# A nanobody against a RelE/ParE family toxin

The target is a RelE/ParE family toxin from a type II toxin-antitoxin system in Pasteurellaceae, possibly a single domain of the protein. Its binding site spans lysine-bearing helices, with strands and loops alongside. The complexes described here were modelled, so every structure and outcome is a prediction rather than a measurement.

Target sequence: MRIFKTKAFNKFAQKNHILDSELLEAVVRAEQGLIDTDLGGAIIKQRIAREGQGRSGGFRSFIFYRINENSYFVAGISKNARNNISAQELAALKKLAKAYAALTPQQIELQIQNRLFIEVLPEGKHE

Starting nanobody, 113 residues: DVQLVESGGGLVQPGGSLRLSCAASESVFDEDPTAWYRQGPGEQRELVAVIFDPAFAFYADSVKGRFTISRDNAKNMVYLLMSNLRPEDTAVYYCNRFFLDPWGQGTQVTVSS

This is the structural model for those sequences.
């Protein structure tokens, strides 16, 4: 499985000092069946745990989970943000997830080249 | 801090058109999902349209086919082109980056004969 941040989420992660290793851990939990909220339509809401913090998770993210063997961090939610997504907002995300499902591998590589998708890499790997 | 400012509202007759503008104090729209919401008198705020990155748009059923959201990254602007306006479109319109921004003052649209 390849894991990406959208450009928007990457800005959020950089602003909040969220590490790629912490994003990877959130997806590993989802792979183990530990999903905080399943919103349907390949969309999950998942807590991002900070390394070395026992109880302070801090952030949640909307993730397009397992779309054609890819997962995408698409929007961050701060600690003090509202936790509820409206039905209209969820419908918008579901329509976007369907559009992501229609992307070919070649179109995905174009998004990477244009820096619209940024790949999440294991800690200590530089590419 | 980023400041989002809505403009372009006004009084218009039914069937008329308006273009709303969302301006940011910094260059922030090129990738952030940006939405227009509206709130009528005594009503809850509702989503009208959202433009995602890449340039993918969603519209509420009540405005589909009449409203168009667009982004101009060179001008750092997001627009809402509203056509064939109806009295039920009367509301304060707000722009907001999805889950990122506080609400601004909005811009009043009044559709009245």
């Amino acid at each position: 499985m390849r894991i990406f941040k959208t450009k928007a989420f990457n800005k959020f992660a950089q602003k909040n000092h969220i590490l790629d290793s912490e994003l990877l851990e959130a997806v590993v939990r989802a792979e183990q069946g530990l999903i905080d909220t399943d919103l349907g339509g390949a969309i999950i809401k998942q807590r991002i745990a900070r390394e070395g913090q026992g109880r302070s998770g801090g952030f949640r993210s909307f993730i397009f989970y397992r779309i054609n063997e890819n997962s995408y961090f698409v929007a961050g939610i701060s600690k003090n943000a509202r936790n509820n997504i409206s039905a209209q907002e969820l419908a918008a995300l579901k329509k976007l997830a369907k559009a992501y499902a229609a992307l070919t591998p070649q179109q995905i590589e174009l998004q990477i080249q244009n820096r619209l998708f940024i790949e999440v890499l294991p800690e200590g790997k530089h590419e | 801090d980023v400041q989002l400012v809505e403009s372009g509202g006004g009084l218009v007759q039914p069937g008329g058109s308006l273009r709303l503008s969302c301006a940011a104090s910094e260059s922030v729209f090129d990738e952030d999902p940006t939405a227009w919401y509206r709130q009528g008198p005594g009503e809850q705020r509702e989503l009208v349209a959202v433009i995602f990155d890449p340039a993918f748009a969603f519209y509420a059923d009540s405005v589909k086919g009449r409203f168009t959201i667009s982004r101009d990254n060179a001008k750092n602007m997001v627009y809402l082109l509203m056509s064939n306006l109806r009295p039920e479109d009367t509301a304060v319109y707000y722009c907001n980056r999805f889950f990122l921004d506080p609400w601004g003052q909005g811009t009043q649209v009044t559709v009245s004969s």

Both chains are numbered sequentially, without an antibody numbering scheme. Each candidate was built on the best design so far, called the baseline, and compared with it.

## The helix face and its surroundings

The first candidate was Val50Tyr + Phe56Leu, and the predicted verdict was a large loss. In the binder's CDR2, Val50 had grazed the target's Ala92, while Phe56 had rested on Lys95, Leu96 and Ala99. The variant yielded no reliable pose, leaving no new contacts to interpret.

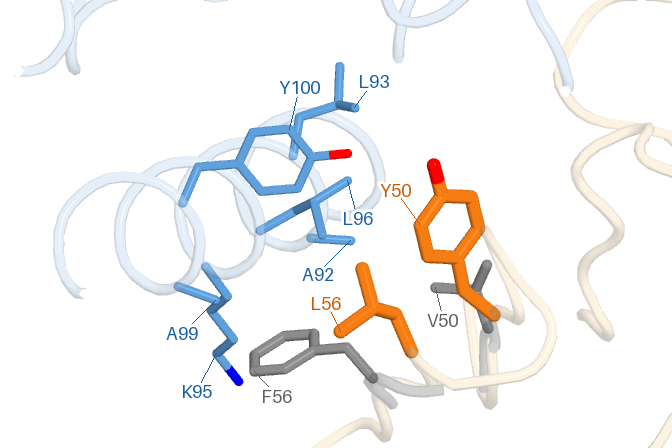
Val50Tyr + Phe56Leu near target Ala92, Lys95, Leu96 and Ala99, with old side chains gray, new ones orange and target residues blue. Each close-up shows one of several predicted models, with close polar atoms joined by dashes; some don't hold up in repeat predictions, and the text doesn't count them.

Our calculations indicated that Val50Met + Phe52Asn + Phe99Tyr strongly disfavored complex formation. Met50 reached target Ala92 and Leu96, and Tyr99 in CDR3 added hydrogen bonds to the target's backbone from Arg82 to Asn84. But where CDR2's Phe52 had covered Ala92, Leu93 and Leu96, the smaller, polar asparagine held only Leu96. Lost hydrophobic cover may have outweighed the new bonds.

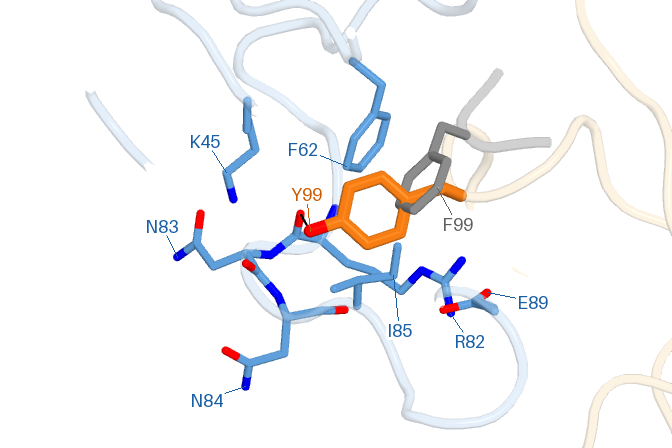
Phe99Tyr with target Phe62, Arg82, Asn83, Asn84 and Ile85.

The Val28Thr variant kept about the baseline's predicted strength. This CDR1 position went from brushing target Lys11 to making a backbone hydrogen bond with it, to no clear benefit.

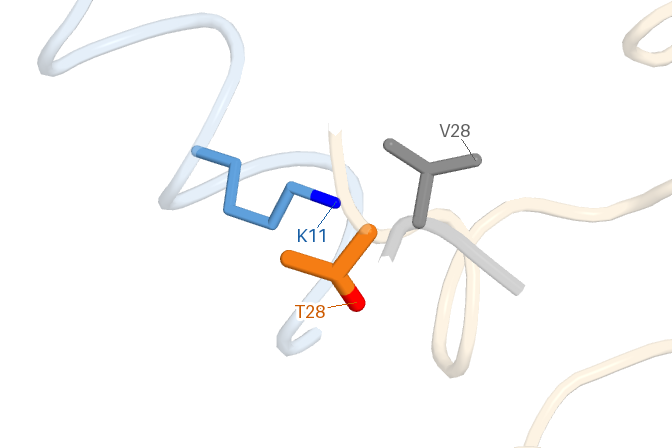
Val28Thr beside target Lys11.

With Asp30Ala + Phe52Leu, binding was expected to be much poorer. Alanine removed CDR1's salt bridge to target Lys7, and Leu52 retained only Leu96 of the ring's partners. Either loss could have been responsible.

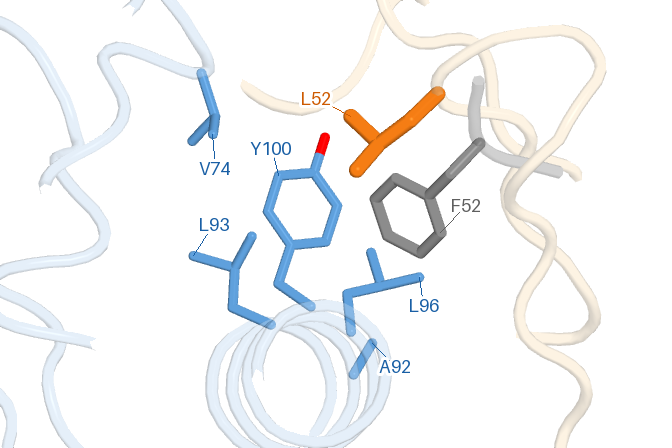
Phe52Leu facing target Ala92, Leu93 and Leu96.

Phe58Leu produced far looser predicted binding than the baseline. This CDR2 side chain still met target Ala92 and Lys95 but gave up Ala91. Elsewhere, binder Phe56 lost Lys95 and Phe99 lost Arg82, suggesting a disturbance that spread across the interface.

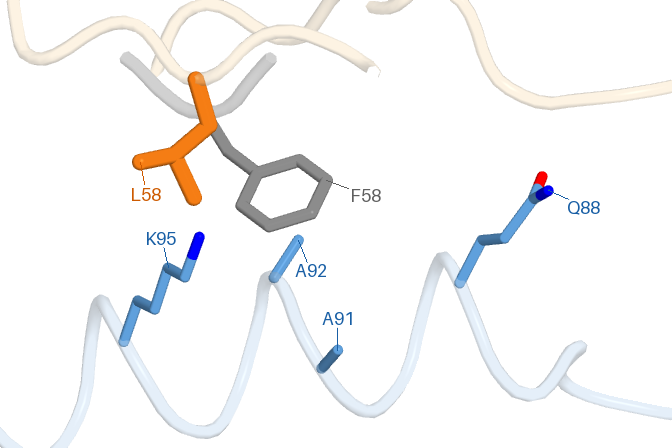
Phe58Leu near target Ala91, Ala92 and Lys95.

## CDR3 and the patch around target Phe62

For Phe99Asn + Leu100Phe, the computed verdict was a loss. Binder Phe99 had sat against target Phe62, Arg82 and Ile85, whereas asparagine only skimmed nearby residues. Position 100, previously marginal, took over those contacts with its new ring and added others. Shifting the hydrophobic group along the loop apparently did not compensate.

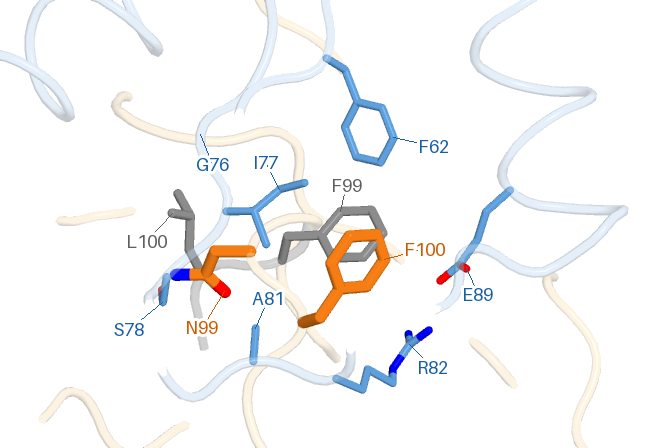
Phe99Asn + Leu100Phe among target Phe62, Ile77, Ala81, Arg82 and Glu89.

Calculations indicated that Glu31Asp + Phe58Val + Phe99Leu favored complex formation, and this candidate became the baseline. Leu99 kept target Phe62 and Ile85 and exchanged Arg82 for Glu89, so leucine may suit this largely nonpolar patch. In CDR1, the shorter Asp31 stayed against Lys7 but lost the Lys11 salt bridge. Val58 touched Ala92 and Lys95, just as the unsuccessful leucine had. Contacts alone did not explain the gain, and no single change could be credited.

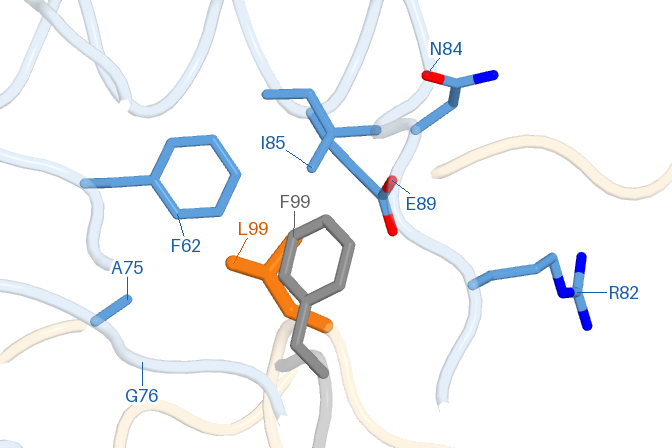
Phe99Leu with target Phe62, Arg82, Ile85 and Glu89.

The Pro33Asn + Leu100Gly variant gained predicted strength and was carried forward as the baseline. Position 33 in CDR1 grazed target Ala8 both before and after, while position 100 went from no stable contact to brushing Arg82. Binder Asp30 gained a backbone hydrogen bond to Lys7 and Pro54 met Leu116, although Asp101 lost a salt bridge to Arg82 and Arg97 approached the similarly charged Lys15. Removing a proline and adding a glycine may have let the loops settle differently.

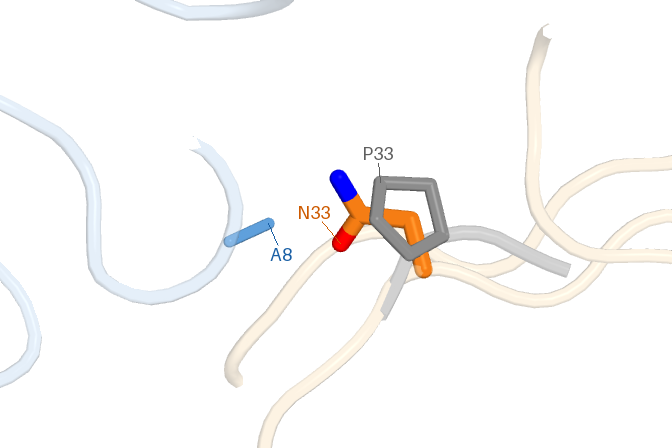
Pro33Asn beside target Ala8.

## CDR1, CDR2 and the two helices

With Val28Ile + Asp32Ser + Phe52Tyr, binding was likely to be poorer. Ile28 lost its light touch on target Lys11, and Ser32 exchanged a Lys11 salt bridge for slight contact with Ala8. Tyr52 hydrogen-bonded to the backbone of Ala92 but packed only against Leu96. Both charge pairing and hydrophobic cover were reduced, and either could have mattered.

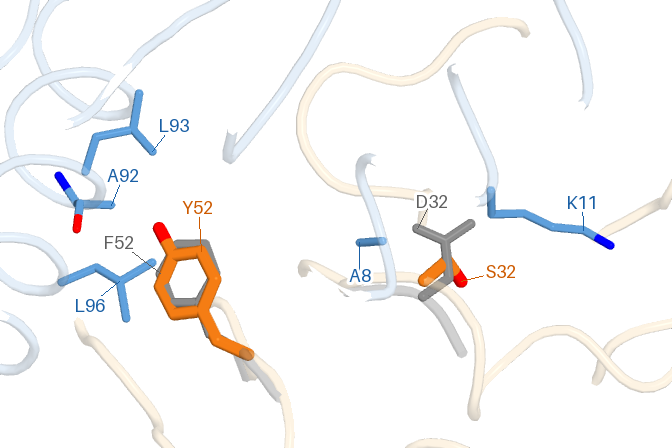
Phe52Tyr + Asp32Ser with target Ala8, Lys11, Ala92, Leu93 and Leu96.

Asn33Asp + Phe52Leu gave looser modelled binding than the baseline. Asp33 remained peripheral, grazing target Ala8 and now Val74. Leu52 held Ala92 and Leu96 but again missed Leu93, perhaps because it lacks the ring's reach.

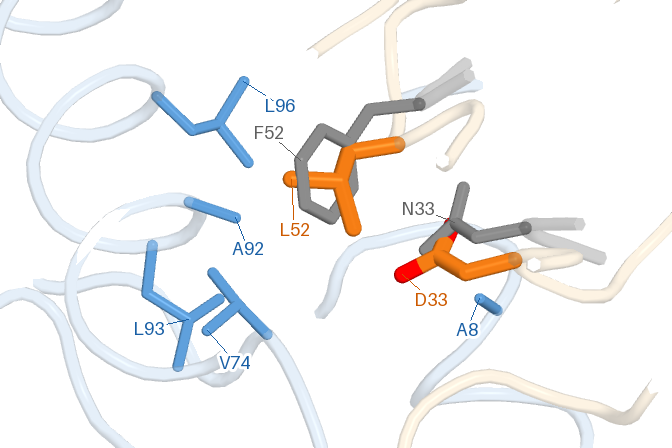
Phe52Leu + Asn33Asp near target Ala8, Val74, Ala92, Leu93 and Leu96.

For Phe56Ile + Asp101Glu, the predicted verdict was neutral, and the baseline stayed. Ile56 kept target Leu96 and Ala99 and traded Lys95 for Tyr100, suggesting that a ring was not essential here. In CDR3, Glu101 only skimmed Ala81 and Arg82, where aspartate had packed against Ala81. Binder Asp32 also lost its Lys11 salt bridge, without an evident net cost.

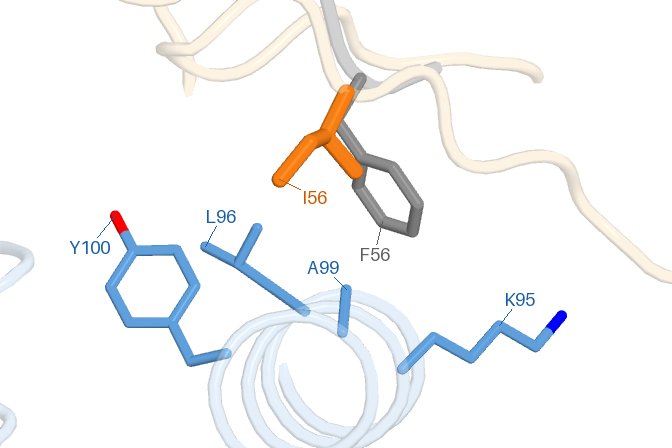
Phe56Ile against target Lys95, Leu96, Ala99 and Tyr100.

Our calculations indicated that Phe52Gly + Phe98Tyr strongly disfavored the complex. Tyr98 in CDR3 preserved the packing on target Glu89 and Leu93 and added a hydrogen bond to the Glu89 backbone. Gly52, with no side chain, made no lasting contact. Uncovering that hydrophobic helix face was the likelier cause, though the changes were not separated.

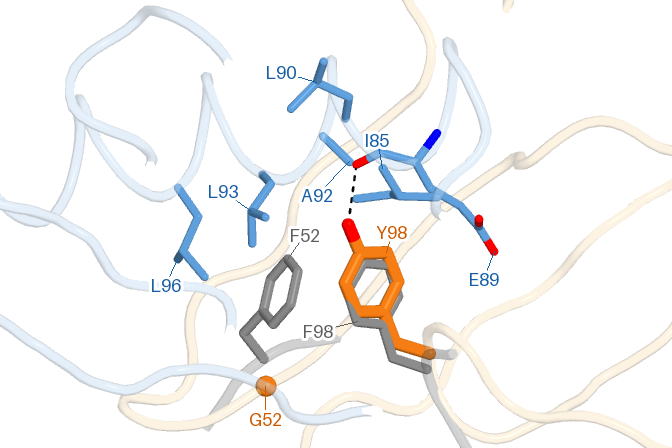
Phe98Tyr + Phe52Gly near target Glu89, Ala92, Leu93 and Leu96.

The Asp31Pro + Tyr59Met variant lost predicted strength. Position 59 in CDR2 kept its backbone hydrogen bond to target Lys95, but Pro31 abandoned the contacts aspartate had made with Lys7 and Lys11 in this baseline. Binder Asp30 picked up salt bridges to both lysines as Asp32 lost its own, so proline may have rearranged CDR1 unfavorably.

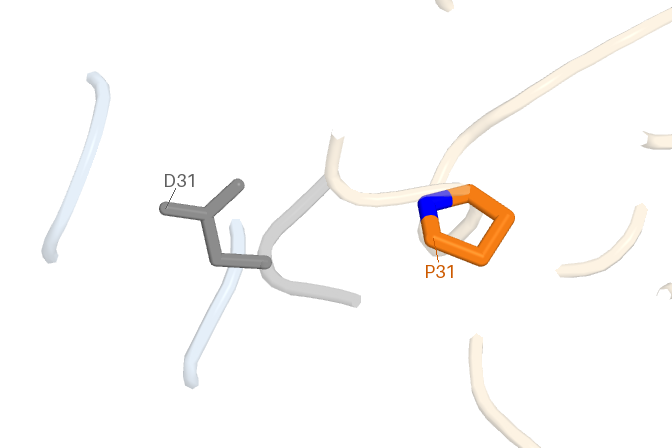
Asp31Pro, with the old binder laid onto the new pose and no target residue close enough to draw.

When Val28Thr was tried on this newer baseline, binding was again expected to be comparable. Threonine, like valine, only brushed target Lys11, consistent with a position at the edge of the site.

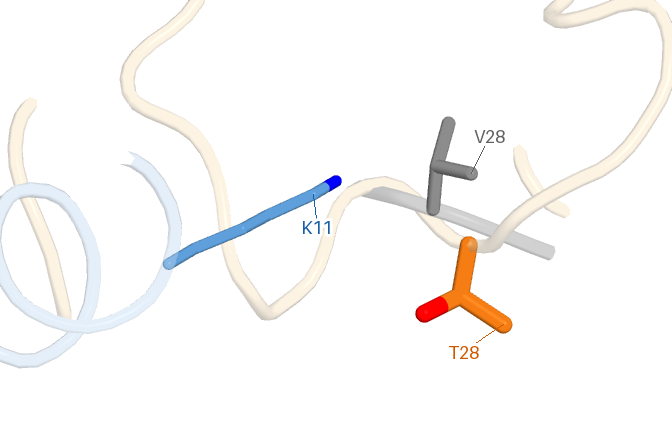
Val28Thr next to target Lys11.

Phe52Tyr alone produced looser predicted binding. The ring kept target Leu96 but lost Ala92 and Leu93, while binder Asp32 shifted from Lys11 toward Lys7 and Ala8. The only chemical difference was a hydroxyl, which probably fitted poorly against this nonpolar surface.

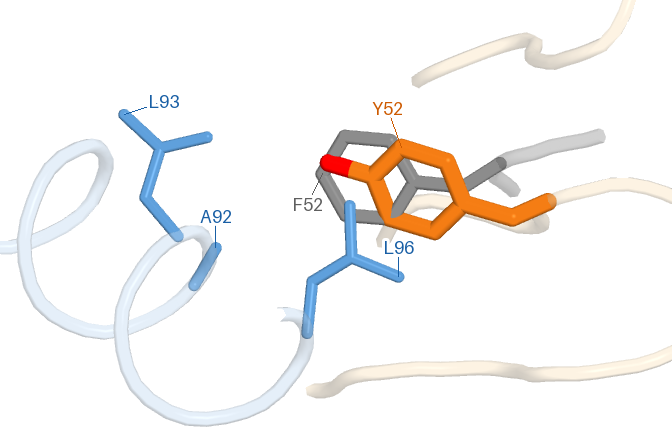
Phe52Tyr facing target Ala92, Leu93 and Leu96.

For Pro54Asn, the computed verdict was a gain, and the change was kept. Proline in CDR2 had packed against target Leu116, whereas asparagine only grazed Leu96, Tyr100 and Leu116. However, neighboring Asp53 now lay against Lys7 and hydrogen-bonded to its backbone, and binder Val28 gained a backbone hydrogen bond to Lys11. The benefit therefore seemed indirect, perhaps coming from a less constrained loop.

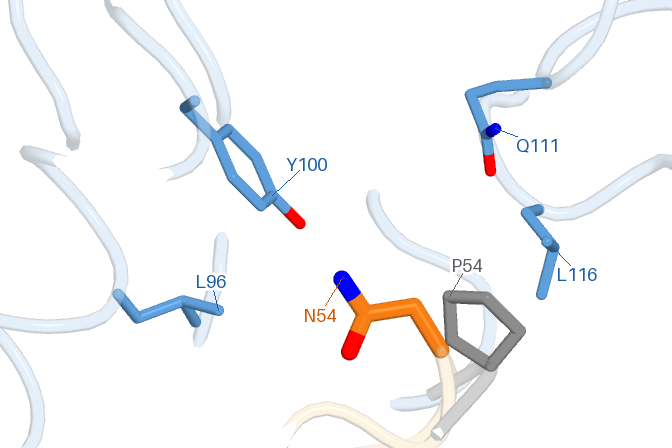
Pro54Asn near target Leu96, Tyr100, Gln111 and Leu116.

## The whole interface

That last candidate was the best overall, carrying Glu31Asp + Pro33Asn + Pro54Asn + Phe58Val + Phe99Leu + Leu100Gly. It was predicted to bind far better than the starting design, with a confidently modelled interface.

Final nanobody: DVQLVESGGGLVQPGGSLRLSCAASESVFDDDNTAWYRQGPGEQRELVAVIFDNAFAVYADSVKGRFTISRDNAKNMVYLLMSNLRPEDTAVYYCNRFLGDPWGQGTQVTVSS

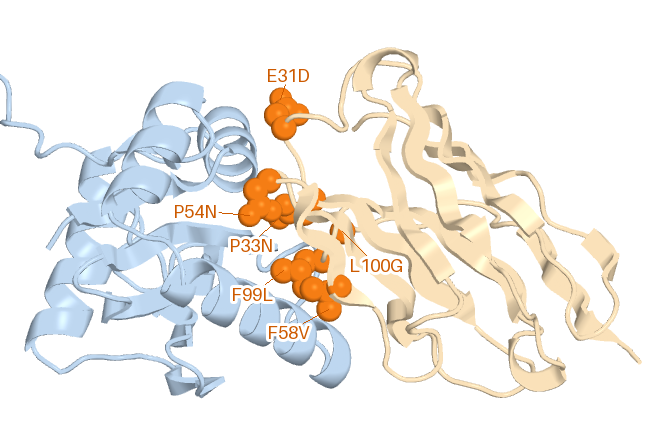
The final complex, with the target pale blue, the binder pale orange and side chains that differ from the start as orange spheres.

## What this target wants

The predictions favor hydrophobic cover over the target helix bearing Ala92, Leu93 and Leu96. Phenylalanine at binder position 52 had the clearest support: every candidate replacing it lost the Leu93 contact there and fared worse, although only tyrosine was tested alone. Phe56, Val58 and Phe98 completed the cover, with framework Tyr37 and Leu47 meeting target Glu89. Position 56 accepted isoleucine in a paired change, while size alone did not explain the results at 58.

The models also favor a nonpolar residue at binder position 99, leucine in the best design, against target Phe62, Ile77 and Ile85. Acidic side chains suit the target's lysines: in the final model, binder Asp31 and Asp32 paired with Lys11, and Asp1 with Lys15. Loop positions 33, 54 and 100 ended up as asparagine, asparagine and glycine, though only the change at 54 was isolated.

The predictions argue against shrinking Phe52 or making it polar, and against trading hydrophobic packing for extra hydrogen bonds. Less firmly, they discourage removing CDR1's aspartates, since each such change came alongside others.